The starting design was a 68-residue minibinder that lay with two helices against a peptidoglycan recognition protein family protein from Paenibacillus.

Target sequence: MQRYINKRHKVRPGTRLTSGNPVFLVAHDTGNPGASADNHYTYFNGLVDRSASAQTFIDDKKILEIIPTGTGPDPAEKAWHVLYNVTTDNDRFSDDANDIALGVELCFGDKINTLEAYKRFVWYLAYCCNKWGINPRTHIPSHKQLDPARKRDVDQALATIGRR

Starting binder sequence: QTRERRRRRRRRSNEWYELLSIFVEIFQNEMKNLEDDDEEEEEELEEKEEKKWEKHVKPFKRYLELEQ

Backbone model:
């Protein structure tokens, strides 16, 4: 099963996920129609002037981890994918998503077949839930659910399913 | 364009998100049943990779083609 999870870690000193293993998963979309998982690797690998990232990017061709998650030999590391101190993650999970969850990003739109990306997205989330005993009915909030004043993911990506 | 009515054929984004947790749970349960097979499948890593992927996404096909 791990052979479907590609790893191409960006350059970073890395900070360990505070929980060790993920406690929950956050569903994101990239907000960048047409941009592939590899495009996001290149962007985040070159990003030096702000703290923004996510562990995993999934398009219609591959599942790509750019920050370790613990699915391979490297222990999970933090990413910065939800604004610190939005109250919803603390209310539901007793900590900040950046510290105890993985950010998983659905690529979509333009030449990307979003339905095929969605199938990989589902598969990867299920893999993580099985690995760490995560309840998918309660422990996969969307970014919109965690930060509804500012964010709409995964709505933009999911709205493109069925378009050619 | 016979359009079998768009409300049934074209799901809204919130419906796809609600289906997400259902599909993830189905796949999670399938993965629990295949833990030993995972090591066996790693030895079959050859040009059959695409056929193995289709095996893993088979529950998707059933639910998306429901038949409703």
């Amino acid at each position: 099963m791990q052979r479907y999870i590609n790893k191409r870690h960006k350059v970073r000193p890395g900070t360990r996920l505070t929980s060790g293993n993920p406690v929950f998963l956050v569903a994101h979309d990239t907000g960048n129609p047409g941009a592939s998982a590899d495009n996001h690797y290149t962007y985040f690998n070159g990003l030096v002037d702000r703290s923004a990232s996510a562990q995993t990017f999934i398009d219609d061709k591959k599942i790509l981890e750019i920050i370790p998650t613990g699915t391979g030999p490297d222990p999970a590391e933090k990413a910065w994918h939800v604004l610190y101190n939005v109250t919803t993650d603390n209310d539901r999970f007793s900590d900040d998503a950046n510290d105890i969850a993985l950010g998983v990003e659905l690529c979509f739109g333009d030449k990307i077949n979003t339905l095929e990306a969605y199938k990989r997205f589902v598969w990867y989330l299920a893999y993580c839930c099985n690995k760490w005993g995560i309840n998918p009915r309660t422990h996969i909030p969307s970014h919109k659910q965690l930060d509804p004043a500012r964010k709409r993911d995964v709505d933009q990506a999911l709205a493109t399913i069925g378009r050619r | 364009q016979t359009r079998e009515r768009r409300r049934r054929r074209r799901r809204r984004s919130n419906e796809w998100y609600e289906l997400l947790s259902i599909f993830v749970e189905i796949f999670q349960n399938e993965m629990k049943n295949l833990e030993d097979d995972d090591e066996e499948e790693e030895e079959e890593l050859e040009e059959k990779e695409e056929k193995k992927w289709e095996k893993h996404v088979k529950p998707f096909k059933r639910y998306l083609e429901l038949e409703q």

Binder helix 1 made most of the contacts. Its W16, L20, F23, V24, F27 and M31 covered a largely hydrophobic target surface including Y118, V122, W123, L125 and A126, while its Y17, E25 and Q28 formed polar bonds. Helix 2 lay against target R3, Y4 and the helix bearing L115 and K119. All structures and outcomes below are computational predictions, plausible but not measured by experiment. Each step mutated the baseline, the best binder so far, and was compared with it.

In step 1, the Y17->F mutant was classified as affinity-enhancing by the model. The tyrosine had hydrogen-bonded to target Q145 and the backbone of I140 and S142. Phenylalanine gave up those bonds, kept the packing against S142, Q145 and L158, and added V154, suggesting that the site valued the ring more than the hydroxyl. F17 entered the baseline.

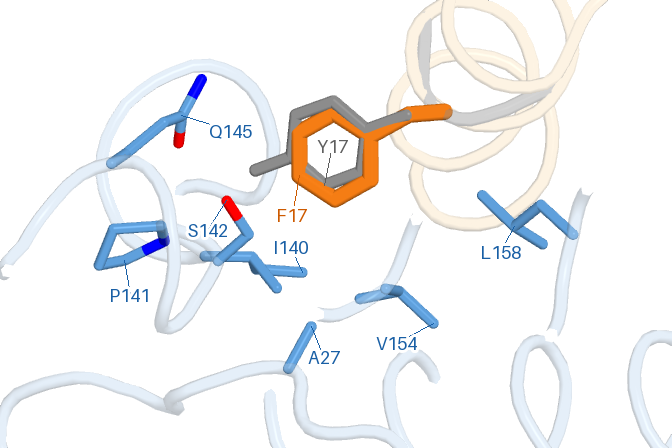
Y17->F beside target S142, Q145, V154 and L158, with the old side chain in gray, the new one in orange and target residues in blue. These views use one predicted model apiece and draw its polar contacts as dashes; the description keeps to bonds found in a majority of the models.

Given V24->I in step 2, the model expected diminished binding. Valine had sat among target V122, L125, A126, P136 and I140, and the mutant could not be placed reliably. The enclosed site may have lacked room for another carbon.

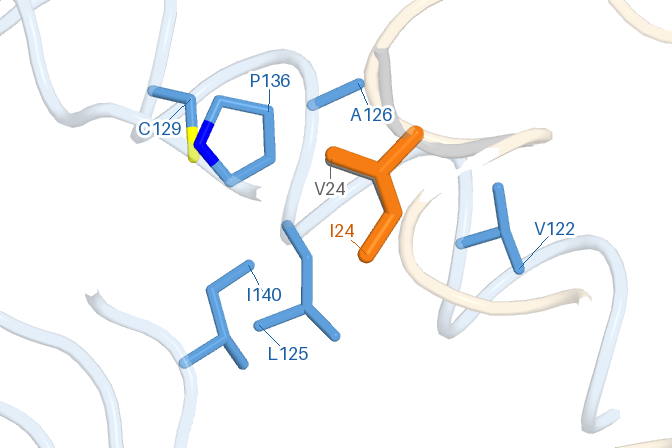
V24->I among target V122, L125, A126, P136 and I140.

In step 3, L45->Q kept predicted binding roughly steady. Neither side chain at this helix 2 position touched the target consistently, which probably explained the tolerance. The baseline kept leucine.

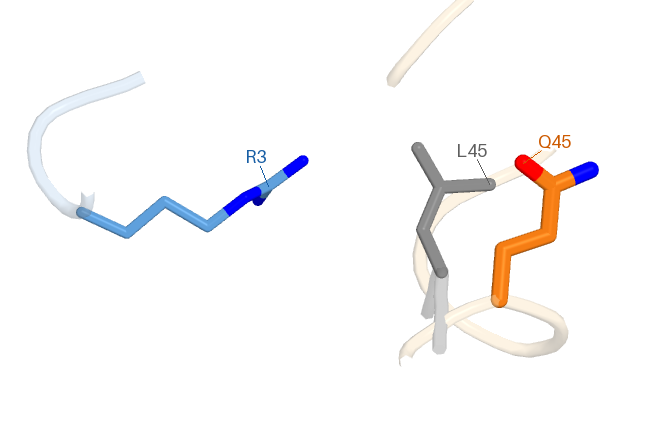
L45->Q with target R3.

The Q28->A + E49->L variant of step 4 seemingly had a higher predicted affinity than the baseline. Q28 had hydrogen-bonded to the backbone of target C129 and I134, whereas the small alanine rested on A126. On helix 2, E49 had by then no stable contact, and leucine packed against target K119, R120 and W123. The binder also shifted its pose. Closer seating or added nonpolar contact could have helped, but the mutations were not tested separately. Both were carried forward.

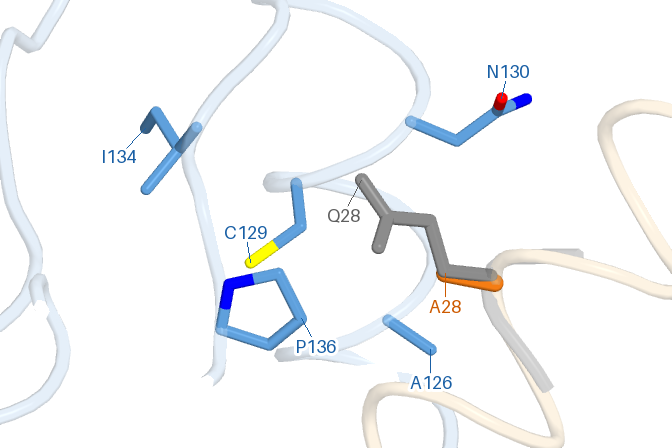
Q28->A near target A126, C129, N130, I134 and P136.

Step 5 set F17->I against the baseline, and its predicted binding was inferior. Isoleucine retained target V154 and L158 but lost S142 and Q145. Hydrophobicity alone appeared insufficient without the reach of the ring.

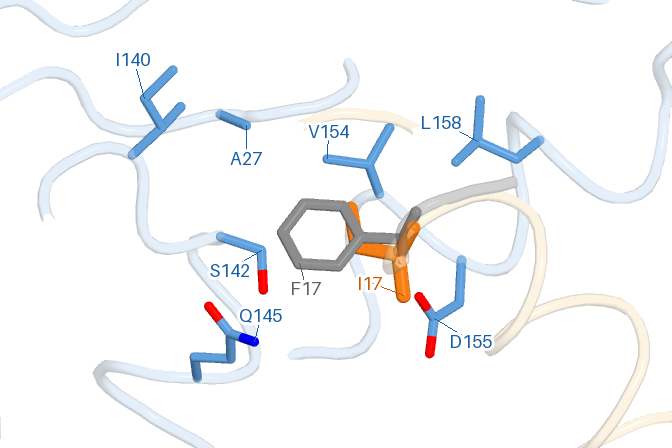
F17->I near target S142, Q145, V154 and L158.

In step 6, the model classed E25->Q + K61->L as affinity-enhancing. Glutamine stayed against target P136 but gave up the glutamate's salt bridge to R137. On helix 2, leucine reached target L115, where lysine had made no lasting contact, and binder E42 newly engaged target M1. The added packing may have outweighed the lost ion pair, although neither mutation could be credited alone. Both joined the baseline.

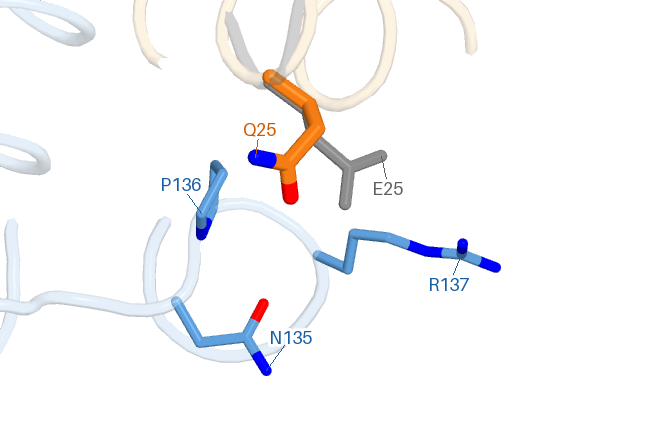
E25->Q beside target N135, P136 and R137.

With S21->L + F27->G in step 7, binding was expected to diminish. Serine had only grazed target P136 and R137, and leucine packed against I140. Glycine removed the ring covering V122 and W123, and binder F23 lost contact with target Y118. Lost packing and glycine's poor helix propensity were plausible costs, inseparable here from the effect of L21.

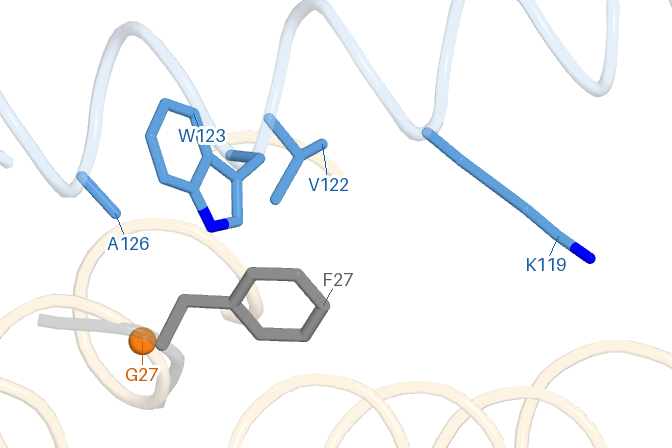
F27->G near target K119, V122, W123 and A126.

In step 8, S13->L lowered predicted binding. Serine had touched target D155, and leucine extended to L158 and A159. However, binder F17 lost L158, and the backbone hydrogen bond between binder W16 and target Y118 disappeared. The larger side chain may have unsettled its neighbours on helix 1.

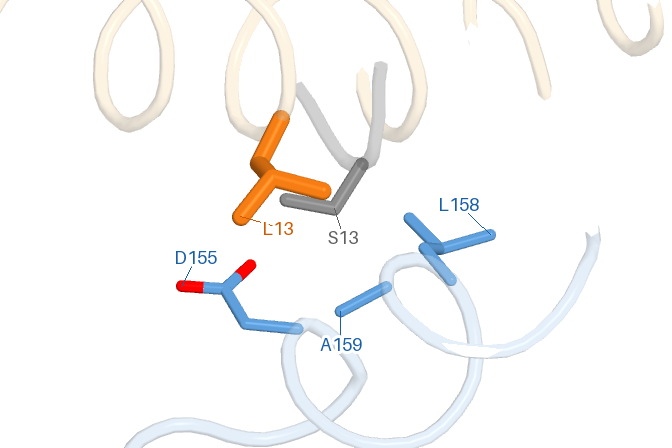
S13->L beside target D155, L158 and A159.

The computed affinity of S13->L + S21->L in step 9 was apparently below that of the baseline. L13 again reached target L158 and A159, and L21 reached I140. The W16 hydrogen bond was lost, as was binder L20's contact with target L125, so the added bulk seemed to come at the expense of existing contacts.

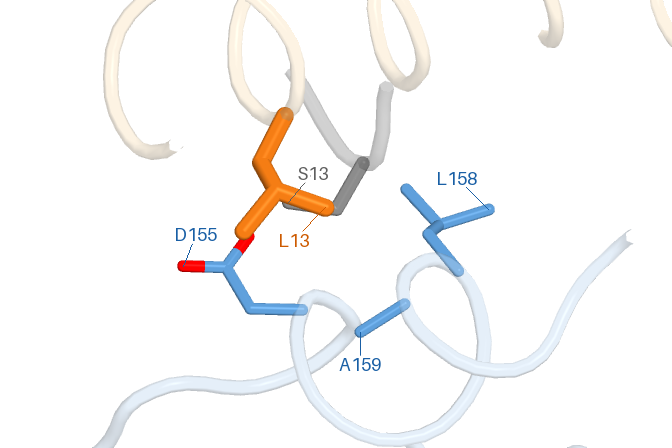
S13->L with target D155, L158 and A159.

When S21->L alone was compared with the baseline in step 10, its modelled binding was inferior. Leucine again met target I140, and the W16 bond to target Y118 was again absent. Filling the space beside the serine may have nudged helix 1 out of position.

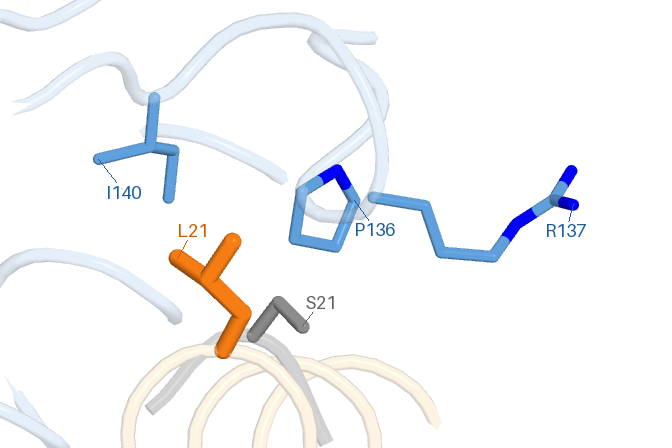
S21->L near target P136, R137 and I140.

In step 11, S13->L + L64->M was predicted to be affinity-reducing. Neither leucine nor methionine at position 64 held a target contact. L13 showed the same gains and accompanying losses as in step 8, which new helix 2 contacts with target L115, Y118 and G162 evidently did not offset.

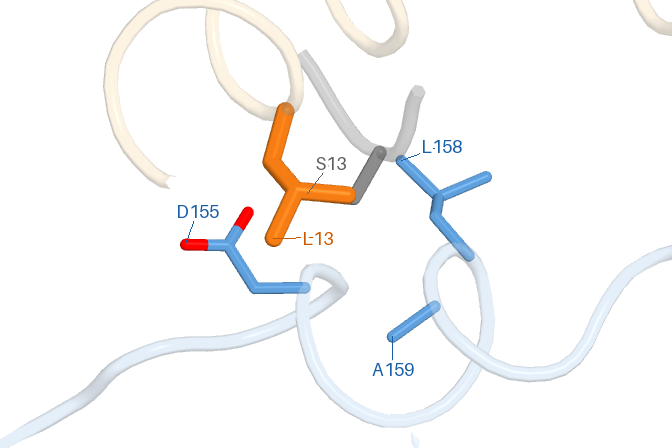
S13->L next to target D155, L158 and A159.

Given F23->H in step 12, the model expected greatly diminished binding. Histidine preserved the packing against target Y118 and V122 and added a hydrogen bond to Y118, while binder W16 lost its own bond to that residue. Burying a polar ring on this hydrophobic patch probably cost more than the new bond returned.

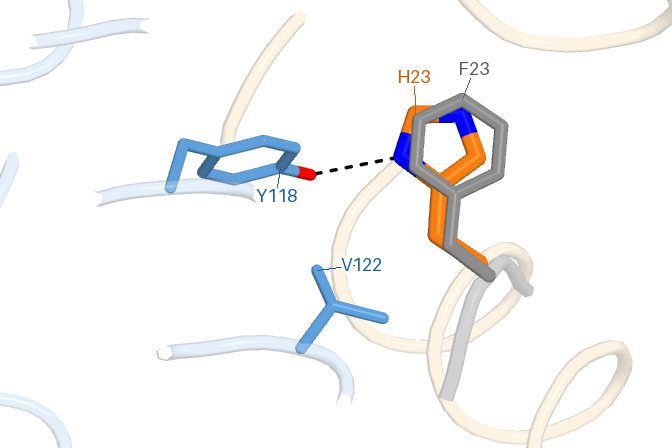
F23->H against target Y118 and V122.

In step 13, Q1->M + S13->L lowered computed binding. The binder's first residue made no stable contact in either form. L13 touched only target D155, as serine had, and the W16 hydrogen bond was again missing. The decline was consistent with the effect of L13 alone.

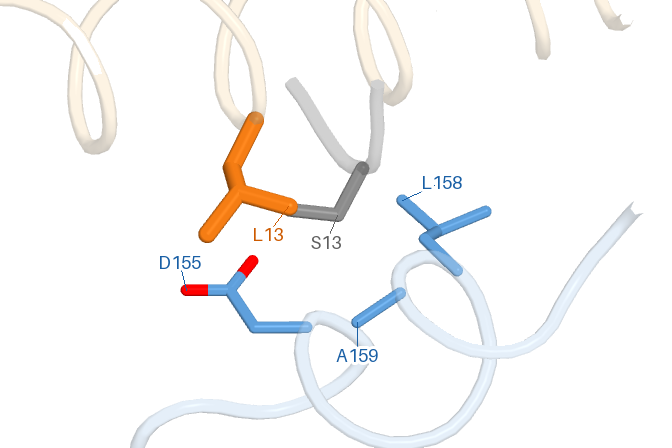
S13->L alongside target D155, L158 and A159.

The F23->H + V24->I variant of step 14 appeared to have a far lower predicted affinity than the baseline. H23 again hydrogen-bonded to target Y118, and I24 touched the same residues as valine. Binder W16 lost its hydrogen bond, and F17 lost target L158. Histidine alone had caused a large drop, so the contribution of isoleucine was unclear.

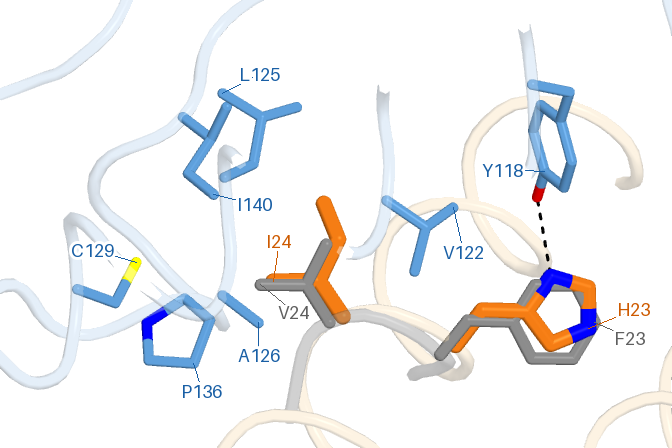
F23->H + V24->I among target Y118, V122, L125, A126, P136 and I140.

Set against the baseline in step 15, E42->Q was inferior in predicted binding. Glutamine on helix 2 kept the packing against target M1 and the hydrogen bond to its backbone, but lost the salt bridge to R3. Because the replacement was similar in size, the negative charge was the likely difference.

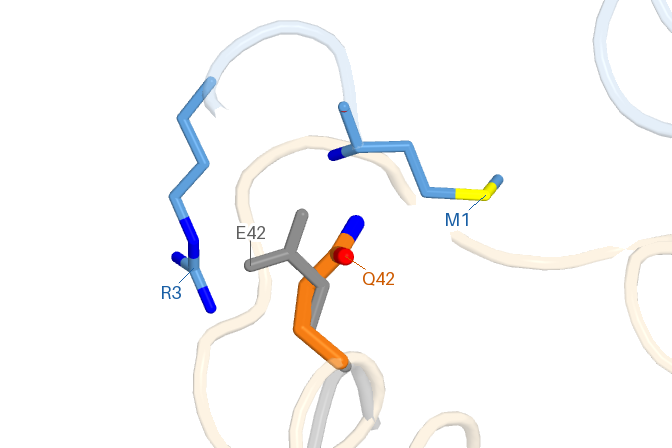
E42->Q beside target M1 and R3.

In step 16, the model rated S13->L + V24->I as affinity-reducing. L13 exchanged target D155 for L158 and A159, while I24 reached nothing beyond valine's partners. Binder W16, F17 and L20 all lost contacts, consistent with crowding along helix 1.

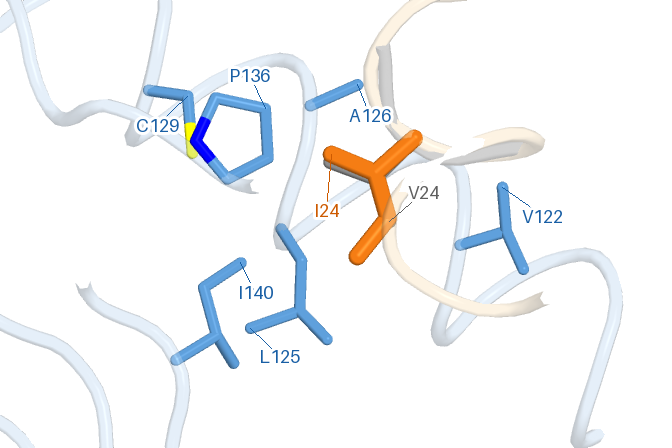
V24->I surrounded by target V122, L125, A126, P136 and I140.

For F23->K + E50->D in step 17, the expected binding was sharply diminished. Lysine lost target Y118 and only brushed V122, whereas aspartate on helix 2 preserved the glutamate's salt bridge to K119. Replacing the aromatic ring with a charged chain was the more likely cause, though it was not isolated.

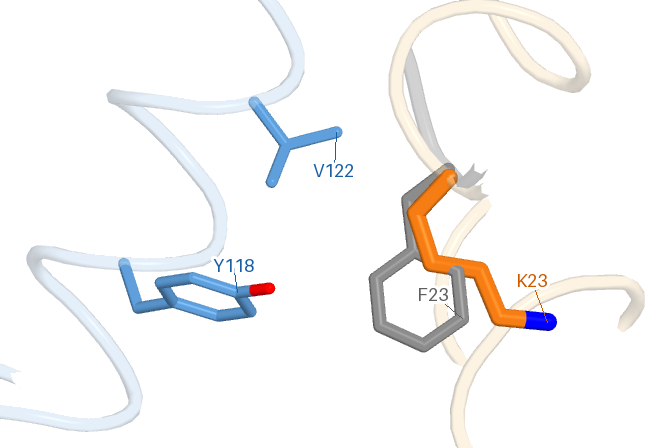
F23->K near target Y118 and V122.

In step 18, W16->M + V24->M greatly lowered predicted binding. Tryptophan had spanned target L115, Y118, L158 and I161, and valine had filled the site between L125 and P136. The model found no dependable pose for the mutant, so contacts could not explain the result. Losing the broad indole or lengthening residue 24 could each have contributed.

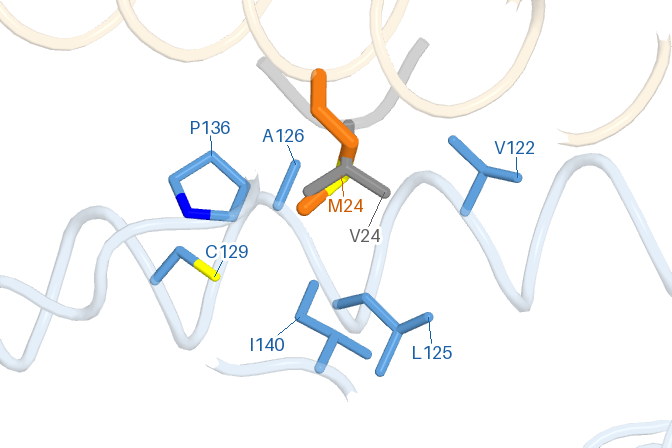
V24->M among target V122, L125, A126, P136 and I140.

The predicted affinity of F23->T + F27->W in step 19 was seemingly far below that of the baseline. Threonine kept target V122 but lost Y118, and tryptophan kept W123 but lost V122. Each replacement thus covered less of the hydrophobic patch than phenylalanine had, which may have accounted for the joint decline.

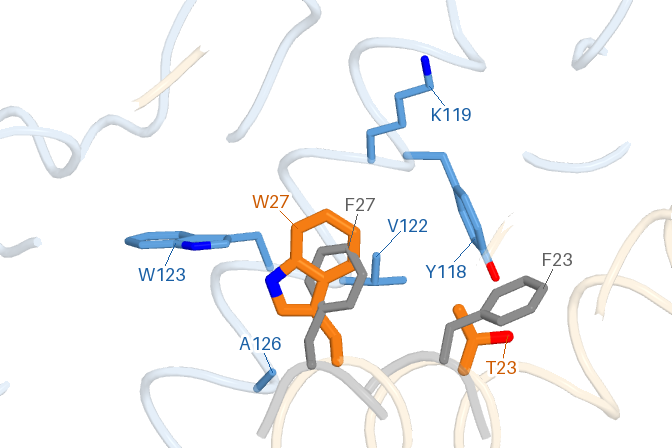
F23->T + F27->W near target Y118, V122 and W123.

The best design was the baseline established in step 6, carrying Y17->F + E25->Q + Q28->A + E49->L + K61->L. It had a confidently modelled interface and was predicted to bind far better than the starting design, although L49 no longer showed a steady target contact.

Final binder sequence: QTRERRRRRRRRSNEWFELLSIFVQIFANEMKNLEDDDEEEEEELEEKLEKKWEKHVKPFLRYLELEQ

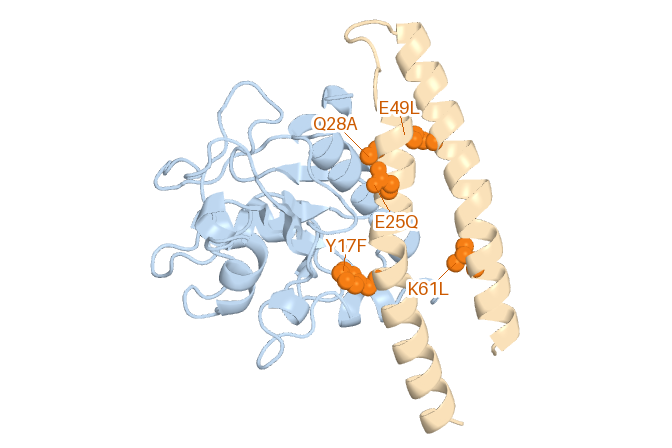
The final complex, with the target in pale blue, the binder in pale orange and side chains differing from the start as orange spheres.

Overall, the predictions favored a closely fitted hydrophobic face on binder helix 1. It comprised W16 across target L115, Y118, L158 and I161, F17 between S142 and V154, F23 and F27 over Y118, V122 and W123, and the compact V24 between L125 and P136. Binder L20 and M31 completed this face but were not varied. Position 17 did best with a nonpolar aromatic ring, and positions 13 and 21 with serine rather than leucine. On helix 2, the predictions favored a negative charge at 42 facing target R3, while E46 and E50 paired with target R3 and K119. Q25, A28, L49 and L61 were supported only as members of paired mutations. The predictions disfavored polar or charged residues at 23, larger side chains at 24, and added bulk at 13 or 21, even where these made new contacts. Variants that replaced W16 or F27 also fared worse, though each carried a second mutation.